Substitutions in a minibinder against ureidoglycolate hydrolase

A leucine, one residue from the end of the chain, marked the binding site on this ureidoglycolate hydrolase from Alphaproteobacteria. It lay in a terminal loop, where both its greasy side chain and its backbone were within reach of a 69-residue minibinder. All structures and binding outcomes described here were computed, and none was measured.

Target sequence: MIKSISVPIEPVSEDNFRSFGHIIAAPKKDPQFVGPGYSTWRYPLVLGGTADLTMLRHPFGPVVCNRFEKHPTITELRVPLDPVVSVVFVASTPDIPRPQDMKGFLVDGETAMLIERNIWHSASFPLDPRGAHFILISDRETEGELEEAGIDGVPSVYTQMVDWTGQYELVPDYSGLGESYDRLA

Starting binder sequence: MTLADIRALSAEEIEELYRSVRKKYSRAYREHGGVWRGTRKPFVSMLVMQSVFRKKFGREASIDEFILA

In silico complex, binder last:
């Protein structure tokens, strides 16, 4: 019998995502550089080889998560292309994650995620029937290995995978979002 | 209405409140084009009600699966 584990969902922020990577959105801190008519904020994007740029689509469906992966040689960037909120699950443990190691975040369509190397991460789960599209930045070796392995294969060099099918699944608990607001309705 | 107020509601009351908030969400969404800051309060309210309902009554609410589920 599959064990369903309820995971508290938090609105993602720079502070609460710090152990997993970076959140890129309209910044509240001073820029590192100010030029004529522009300002820049720098983020650490690390790739092991030639950059791979793809458009990633995740379909709408129940937020039920039993698969995770991590990559030792890349930071993974997801830049939303739709005004769609998604749920994402991550873990920073170096070991195979247990359900209690997983953290859940609500990520809006104005916020990009830069996931650090060796951070366990799920797909994005869109909360809109349209689904969600992202620009995905990875590298050729990581994506090439995944494509060669396919749905049923097991990558081994650039990706480590966990599949809890038949054992565990994560589901979101949104009630904690109510503690972030004085009034809800 | 606060989280505590929502937790006190019956199944029928949460479903009715959800329908009301969904109307607010739909209006805000059309007006602002799905921009998070323009739809944030009703959207979060709907998510909270979904989780409260499931925890309190041990099942998913029937009305369109809260649309966002």
């Amino acid at each position: 019998m599959i064990k369903s584990i309820s995971v508290p969902i938090e609105p993602v922020s720079e502070d609460n995502f710090r152990s997993f990577g970076h959140i890129i959105a309209a910044p509240k801190k001073d820029p590192q550089f100010v030029g004529p008519g522009y300002s820049t904020w720098r983020y650490p994007l690390v790739l092991g080889g030639t950059a791979d740029l793809t458009m990633l689509r995740h379909p709408f469906g129940p937020v039920v998560c039993n698969r995770f992966e991590k990559h030792p040689t890349i930071t993974e960037l997801r830049v939303p292309l739709d005004p769609v909120v998604s749920v994402v699950f991550v873990a920073s443990t170096p070991d195979i994650p247990r359900p209690q190691d997983m953290k859940g975040f609500l990520v809006d369509g104005e916020t990009a995620m830069l996931i650090e190397r060796n951070i366990w991460h799920s797909a994005s789960f869109p909360l809109d029937p349209r689904g969600a599209h992202f620009i995905l930045i990875s590298d050729r070796e990581t994506e090439g290995e995944l494509e060669e392995a396919g749905i049923d294969g097991v990558p081994s060099v650039y990706t480590q995978m966990v599949d809890w099918t038949g054992q565990y699944e994560l589901v979101p608990d949104y009630s904690g979002l109510g503690e972030s607001y004085d009034r809800l309705a | 209405m606060t989280l505590a107020d929502i937790r006190a509601l019956s199944a029928e009351e949460i479903e009715e409140l959800y329908r009301s908030v969904r109307k607010k969400y739909s209006r805000a969404y059309r007006e602002h084009g799905g921009v998070w800051r323009g739809t944030r309060k009703p959207f979060v309210s709907m998510l909270v009600m979904q989780s409260v309902f499931r925890k309190k009554f041990g099942r998913e609410a029937s009305i369109d699966e809260f649309i966002l589920a």

That leucine, target L184, was met by binder M1, I6, S45 and V48. The binder's third helix supplied most of the interface, laying W36, F43, V44 and L47 across a largely nonpolar surface formed by target V85, L106, L127, Y174, L177 and Y181. On either side, binder R37 formed a salt bridge with target E110, and binder K55 with target D173. Each mutant was made from, and compared with, the best design so far, initially this one. Substitutions always refer to the binder.

1. With I67V applied, predicted binding was maintained. I67, in the binder's C-terminal loop, had no lasting contact with the target, and the shorter valine only grazed target P129. Binder L47 lost its contact with target L177, at no evident cost. The substitution was not kept.

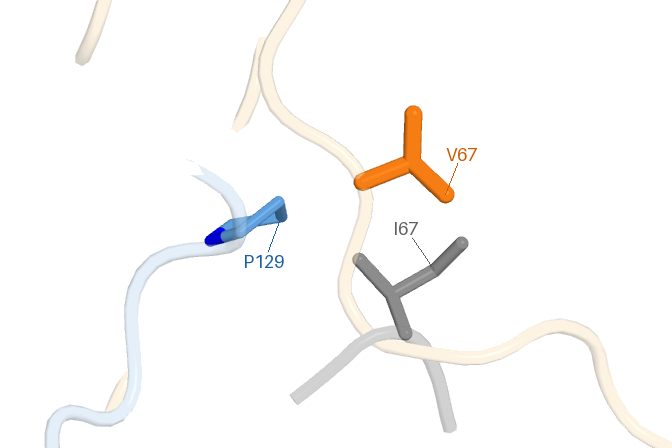
I67V beside target P129, with the old binder overlaid on the new pose; in the close-ups the old side chain is gray, the new one orange and the target's residues blue. Here and below, any dashes link polar atoms that lie close in one sampled model; the text follows the consensus of the predictions, so the two can differ.

2. For the I67W mutant, the computed verdict was an equivalent binder. The large indole reached target P129, and aromatic rings often sit well against proline. Binder L3 also gained contact with target S175, while L47 again parted from target L177. The added contacts brought no net advantage, and the starting design stayed in place.

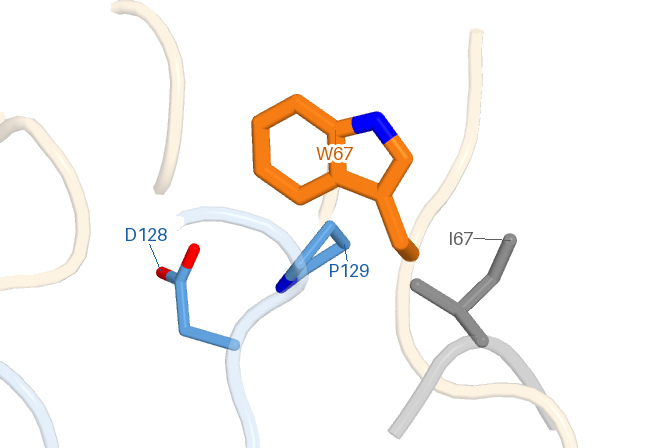
I67W with target D128 and P129.

3. What S45T/S51T/I67P did to predicted binding was leave it about as it was. In the third helix, T45 rested against target Y181, giving up the serine's hydrogen bond to the L184 backbone. T51 preserved the hydrogen bond to the backbone of target Y174, and P67 stayed clear of the target. Binder W36 gained a backbone hydrogen bond to target E110, whereas M1 and I6 let go of target L184 and Y29 of target D128. These rearrangements appeared tolerable, but none of the substitutions was retained.

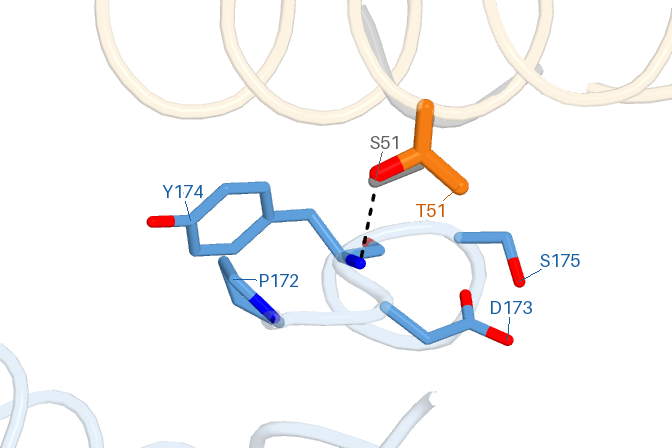
S51T with target P172, D173, Y174 and S175.

4. With K41V in place, binding was presumably unchanged in the model. The lysine, in the third helix, had only brushed target R183 and L184, and the valine similarly brushed R183 and A185. Removing a positive charge near an arginine might have helped, but this contact was probably too marginal to matter. Binder L3 gained a contact, while W36, L47 and K55 each gave up some packing. K41 was retained.

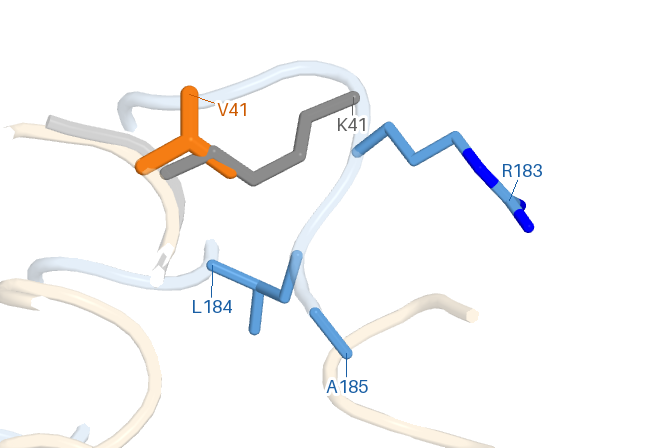
K41V with target R183, L184 and A185.

5. The L17E/G34A/L68Y mutant was predicted to be an impaired binder. L17, in the second helix, had rested against target A185, and the glutamate did not. In the binder's loops, A34 settled against target P83 and Y68 reached target P129. Burial lost at position 17 or flexibility lost with the glycine could have been responsible, but the substitutions were not tested separately. The contacts of M1 and I6 with target L184, and of Y29 with target D128, also vanished, although mutant 3 had absorbed the same losses. The mutant was discarded.

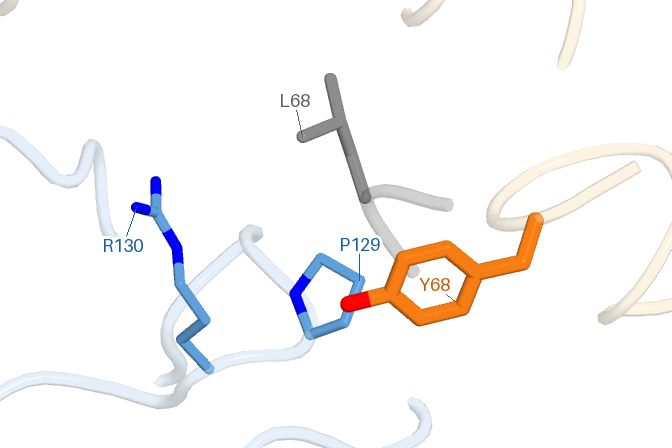
L68Y with target P129 and R130, the old binder overlaid on the new pose.

6. The effect of R40E/S45T/K55Q on predicted binding was to strengthen it. All three positions lay in the third helix. E40 kept the arginine's contact with target Y181 and added a hydrogen bond, as suits a carboxylate beside a tyrosine. T45 lay against target L184 and A185, its hydrogen bond moving to the A185 backbone. Q55 replaced the lysine's salt bridge to target D173 with a neutral hydrogen bond and lost the link to S175. Binder W36 gained a backbone hydrogen bond to target E110, while I6 left target L184 and Y29 left target D128. No single substitution could be credited, and S45T had already appeared in a mutant that gained nothing. This became the best design so far.

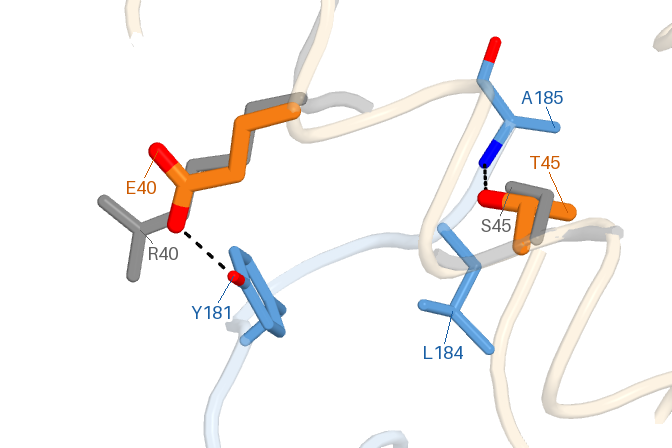
S45T and R40E with target Y181, L184 and A185.

7. With R54W applied, modelled binding was maintained. R54, late in the third helix, had originally donated a hydrogen bond to the backbone of target P172, but by now only skimmed that residue. The tryptophan found no stable partner, and binder L68 picked up a contact with target D128. Little seemed to be at stake at this edge of the site, and R54 stayed.

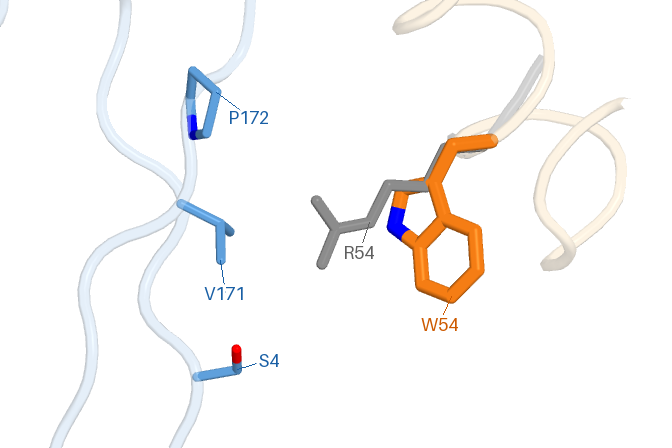
R54W with target S4, V171 and P172.

8. For V35R, the predicted verdict was an improved binder. The valine, in the loop leading into the third helix, had made only glancing contact with target E110. Arginine offered the length and positive charge to form a salt bridge with that carboxylate. Because the substitution was made alone, the gain belonged to it, and the new ion pair was the likely reason in this background. Binder S51 lost its contact with target D173. V35R was carried forward.

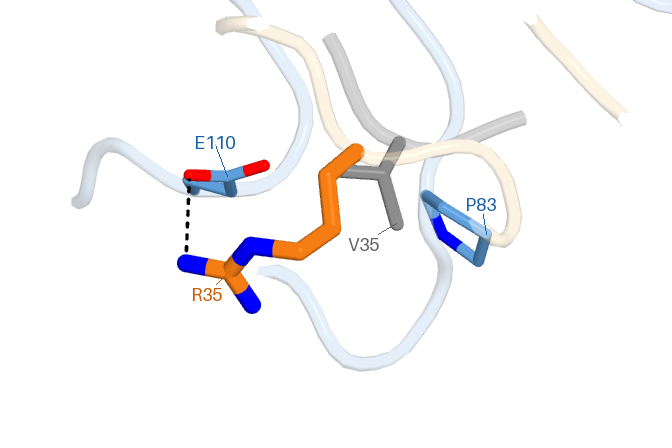
V35R with target P83 and E110.

9. What R37E/E40L/S51E did to predicted binding was weaken it severely. R37 had by then been only lightly touching target E110, and the glutamate withdrew altogether. L40 lost both the hydrogen bond and the packing with target Y181, merely grazing V85. E51 gave up the serine's hydrogen bond to the backbone of target Y174 and put a negative charge close to D173. Binder W36 also came away from target V85, L106 and D108. Charge repulsion and the dislodged tryptophan were plausible causes, though the blame could not be divided among the substitutions. None was kept.

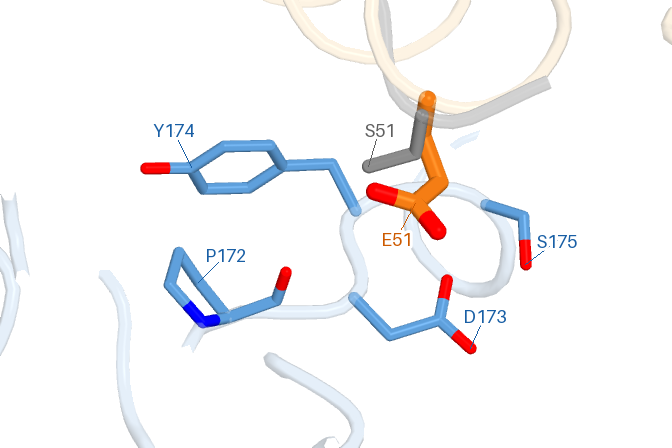
S51E with target P172, D173, Y174 and S175.

10. With E40M/V52Y/A69S applied, predicted binding was greatly reduced. Methionine still lay against target Y181 but lost the glutamate's hydrogen bond. V52, in the third helix, and the terminal A69 had been in faint contact with target S175 and P129 respectively, and neither replacement engaged the target. Binder V48 lost target L184, while L68 gained target D128. These modest changes did not readily explain so large a fall, although a nonpolar residue at position 40 was a feature shared with mutant 9. The mutant was set aside.

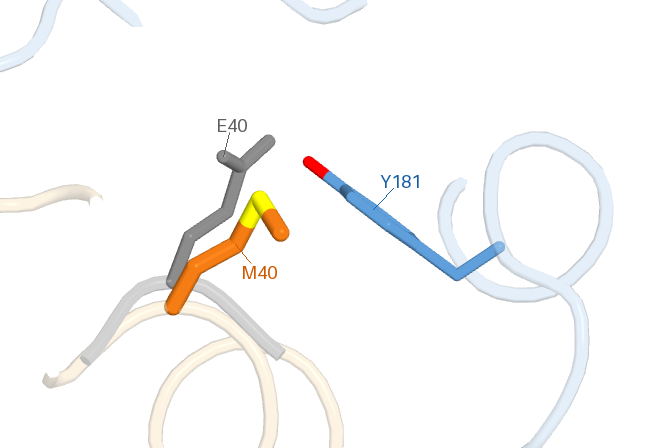
E40M with target Y181.

11. The computed verdict on F43D/L47I/R54Q was a severely impaired binder. F43 had covered target V85 and L127, and L47 had nestled among L106, L127, Y174 and L177. The mutant could not be placed reliably on the target, so its contacts were unknown. An aspartate would be costly to bury on this nonpolar surface, and the branching of isoleucine might fit poorly where leucine had been. R54Q seemed the least likely cause, since that position had tolerated tryptophan. All three were dropped.

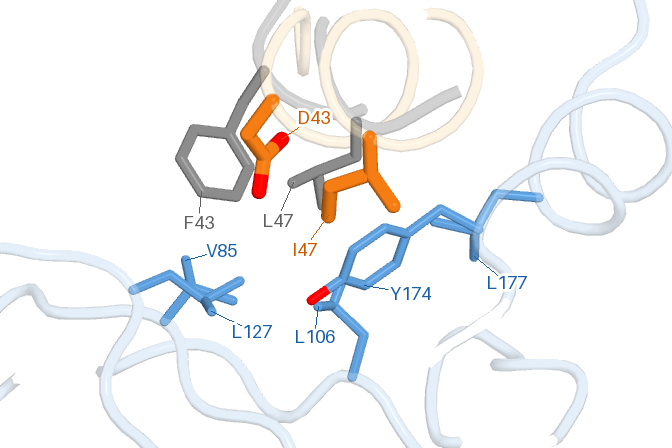
L47I and F43D with target V85, L106, L127, Y174 and L177, the mutant overlaid on the earlier design's pose.

12. E40R/V44I/T45K left predicted binding essentially as it was. R40 kept contact with target Y181 without the hydrogen bond, so that bond appeared dispensable. I44 met target L177 and Y181 just as the valine had. K45 lost the threonine's hold on target L184 and A185, and binder M1 and V48 also released L184. The target's tail thus seemed a forgiving part of the site, unless the other substitutions compensated. The best design so far was unchanged.

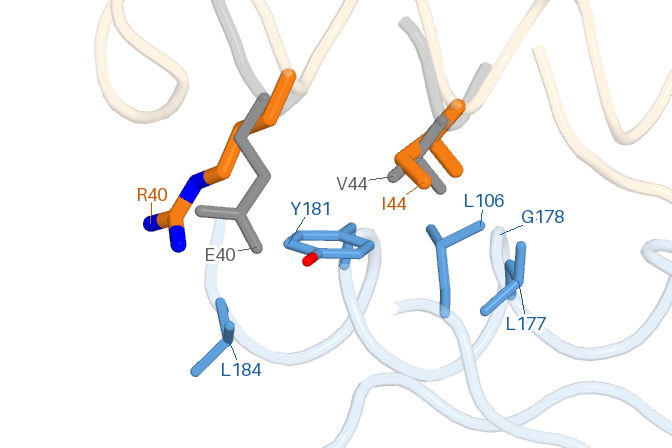
V44I and E40R with target L106, L177, G178, Y181 and L184.

13. With Y29K/R37A/E40R applied, predicted binding was enhanced. Y29, in the second helix, lost its hydrogen bond to target R130 on becoming lysine, and A37 gave up the arginine's slight contact with target E110. R40 again rested against target Y181 without a hydrogen bond. The only contact gained was between binder S51 and target D173, so the contacts did not account for the improvement. The three substitutions were carried forward together, restoring the original residue at position 40.

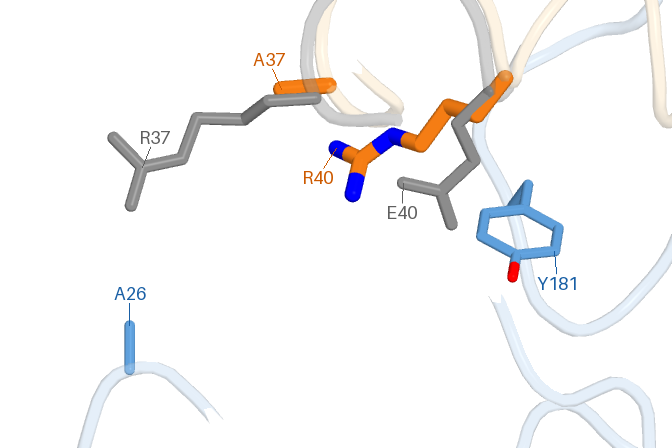
E40R and R37A with target A26 and Y181.

14. The E16S/E65G/I67V mutant was judged, by prediction, an equivalent binder. Neither E16 in the second helix nor E65 in the C-terminal loop engaged the target, before or after substitution. I67 had come to lie against target P129, whereas the valine only skimmed L127. That packing apparently contributed little, and the substitutions were not adopted.

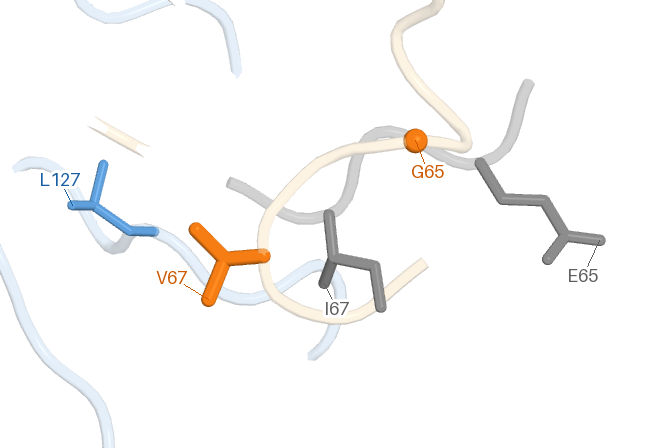
I67V and E65G with target L127, the old binder overlaid on the new pose.

15. What R35S/I67L/L68A did to modelled binding was leave it unaltered. Serine lost the salt bridge to target E110 and kept only a slight contact. L67 loosened the contact with target P129, and A68 grazed P129 where the leucine had grazed L127. The ion pair that accompanied the gain in mutant 8 was therefore not indispensable here. The intervening substitutions or the altered C-terminal loop may have offset its loss. R35, I67 and L68 were retained.

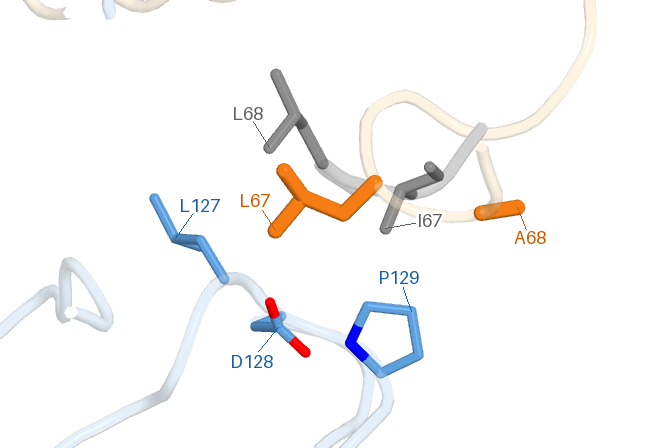
I67L and L68A with target L127, D128 and P129.

16. With L68Q applied, binding was expected to be maintained. The leucine, in the binder's C-terminal loop, had been at the fringe of target L127, and the polar glutamine made no persistent contact. With so little surface buried, there was presumably little to lose. The substitution was not kept.

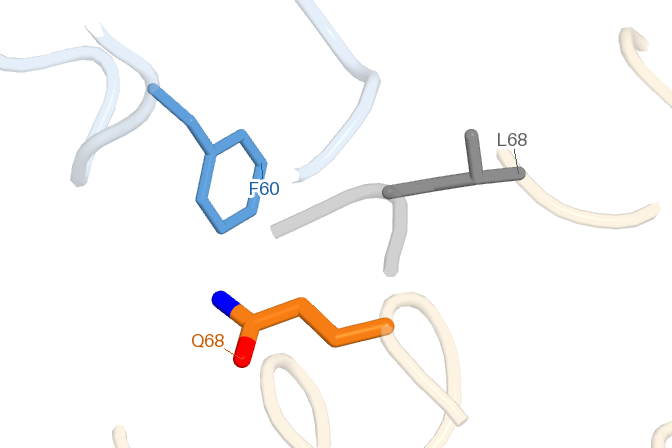
L68Q with target F60, the old binder overlaid on the new pose.

17. For S26H, the computed verdict was an equivalent binder. This position in the second helix lay away from the target, and neither serine nor histidine reached it. S26 was retained.

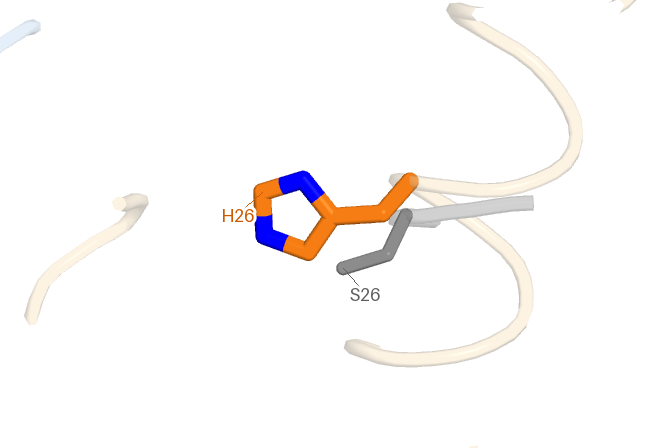
S26H, with no target residue close enough to be drawn.

The best design overall was mutant 13, which differed from the start by Y29K/V35R/R37A/S45T/K55Q. It was predicted to bind far better than the starting design, and its interface was modelled with confidence.

Final binder sequence: MTLADIRALSAEEIEELYRSVRKKYSRAKREHGGRWAGTRKPFVTMLVMQSVFRQKFGREASIDEFILA

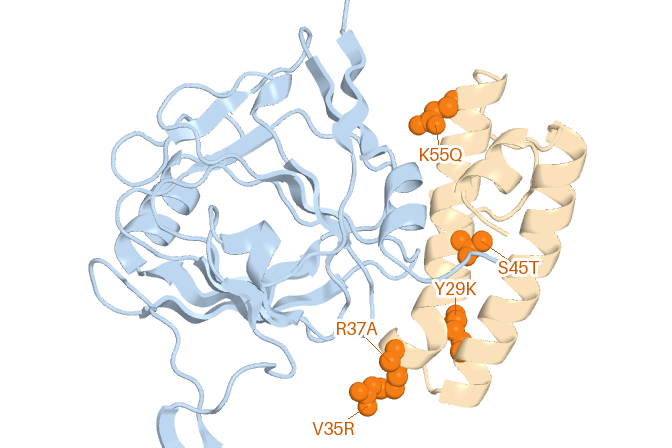
The whole final complex, with the target pale blue, the binder pale orange and the side chains that differ from the start shown as orange spheres.

The predictions favored a helix presenting a continuous nonpolar face to this target. That meant W36 against target V85, L106 and D108, F43 against V85 and L127, and L47 among L106, L127, Y174 and L177. Branched aliphatic side chains at binder positions 44 and 48 continued the face over target L177, Y181 and L184.

Around that core, the models favored a small hydroxyl side chain at binder position 51 for the backbone of target Y174, and an arginine at 35 for target E110, though the latter was not always needed. Position 40, beside target Y181, held arginine or glutamate in every design that fared well. T45, against the target's tail, and Q55, beside target D173, suited the final design but were never tested alone. Binder positions 26, 41, 54, 67 and 68 accepted single substitutions with little predicted effect.

The features to avoid, each seen only in combination with other substitutions, were an acidic residue at binder position 43 or a reshaped side chain at 47, a nonpolar residue at 40, and negative charges facing target D173 or E110.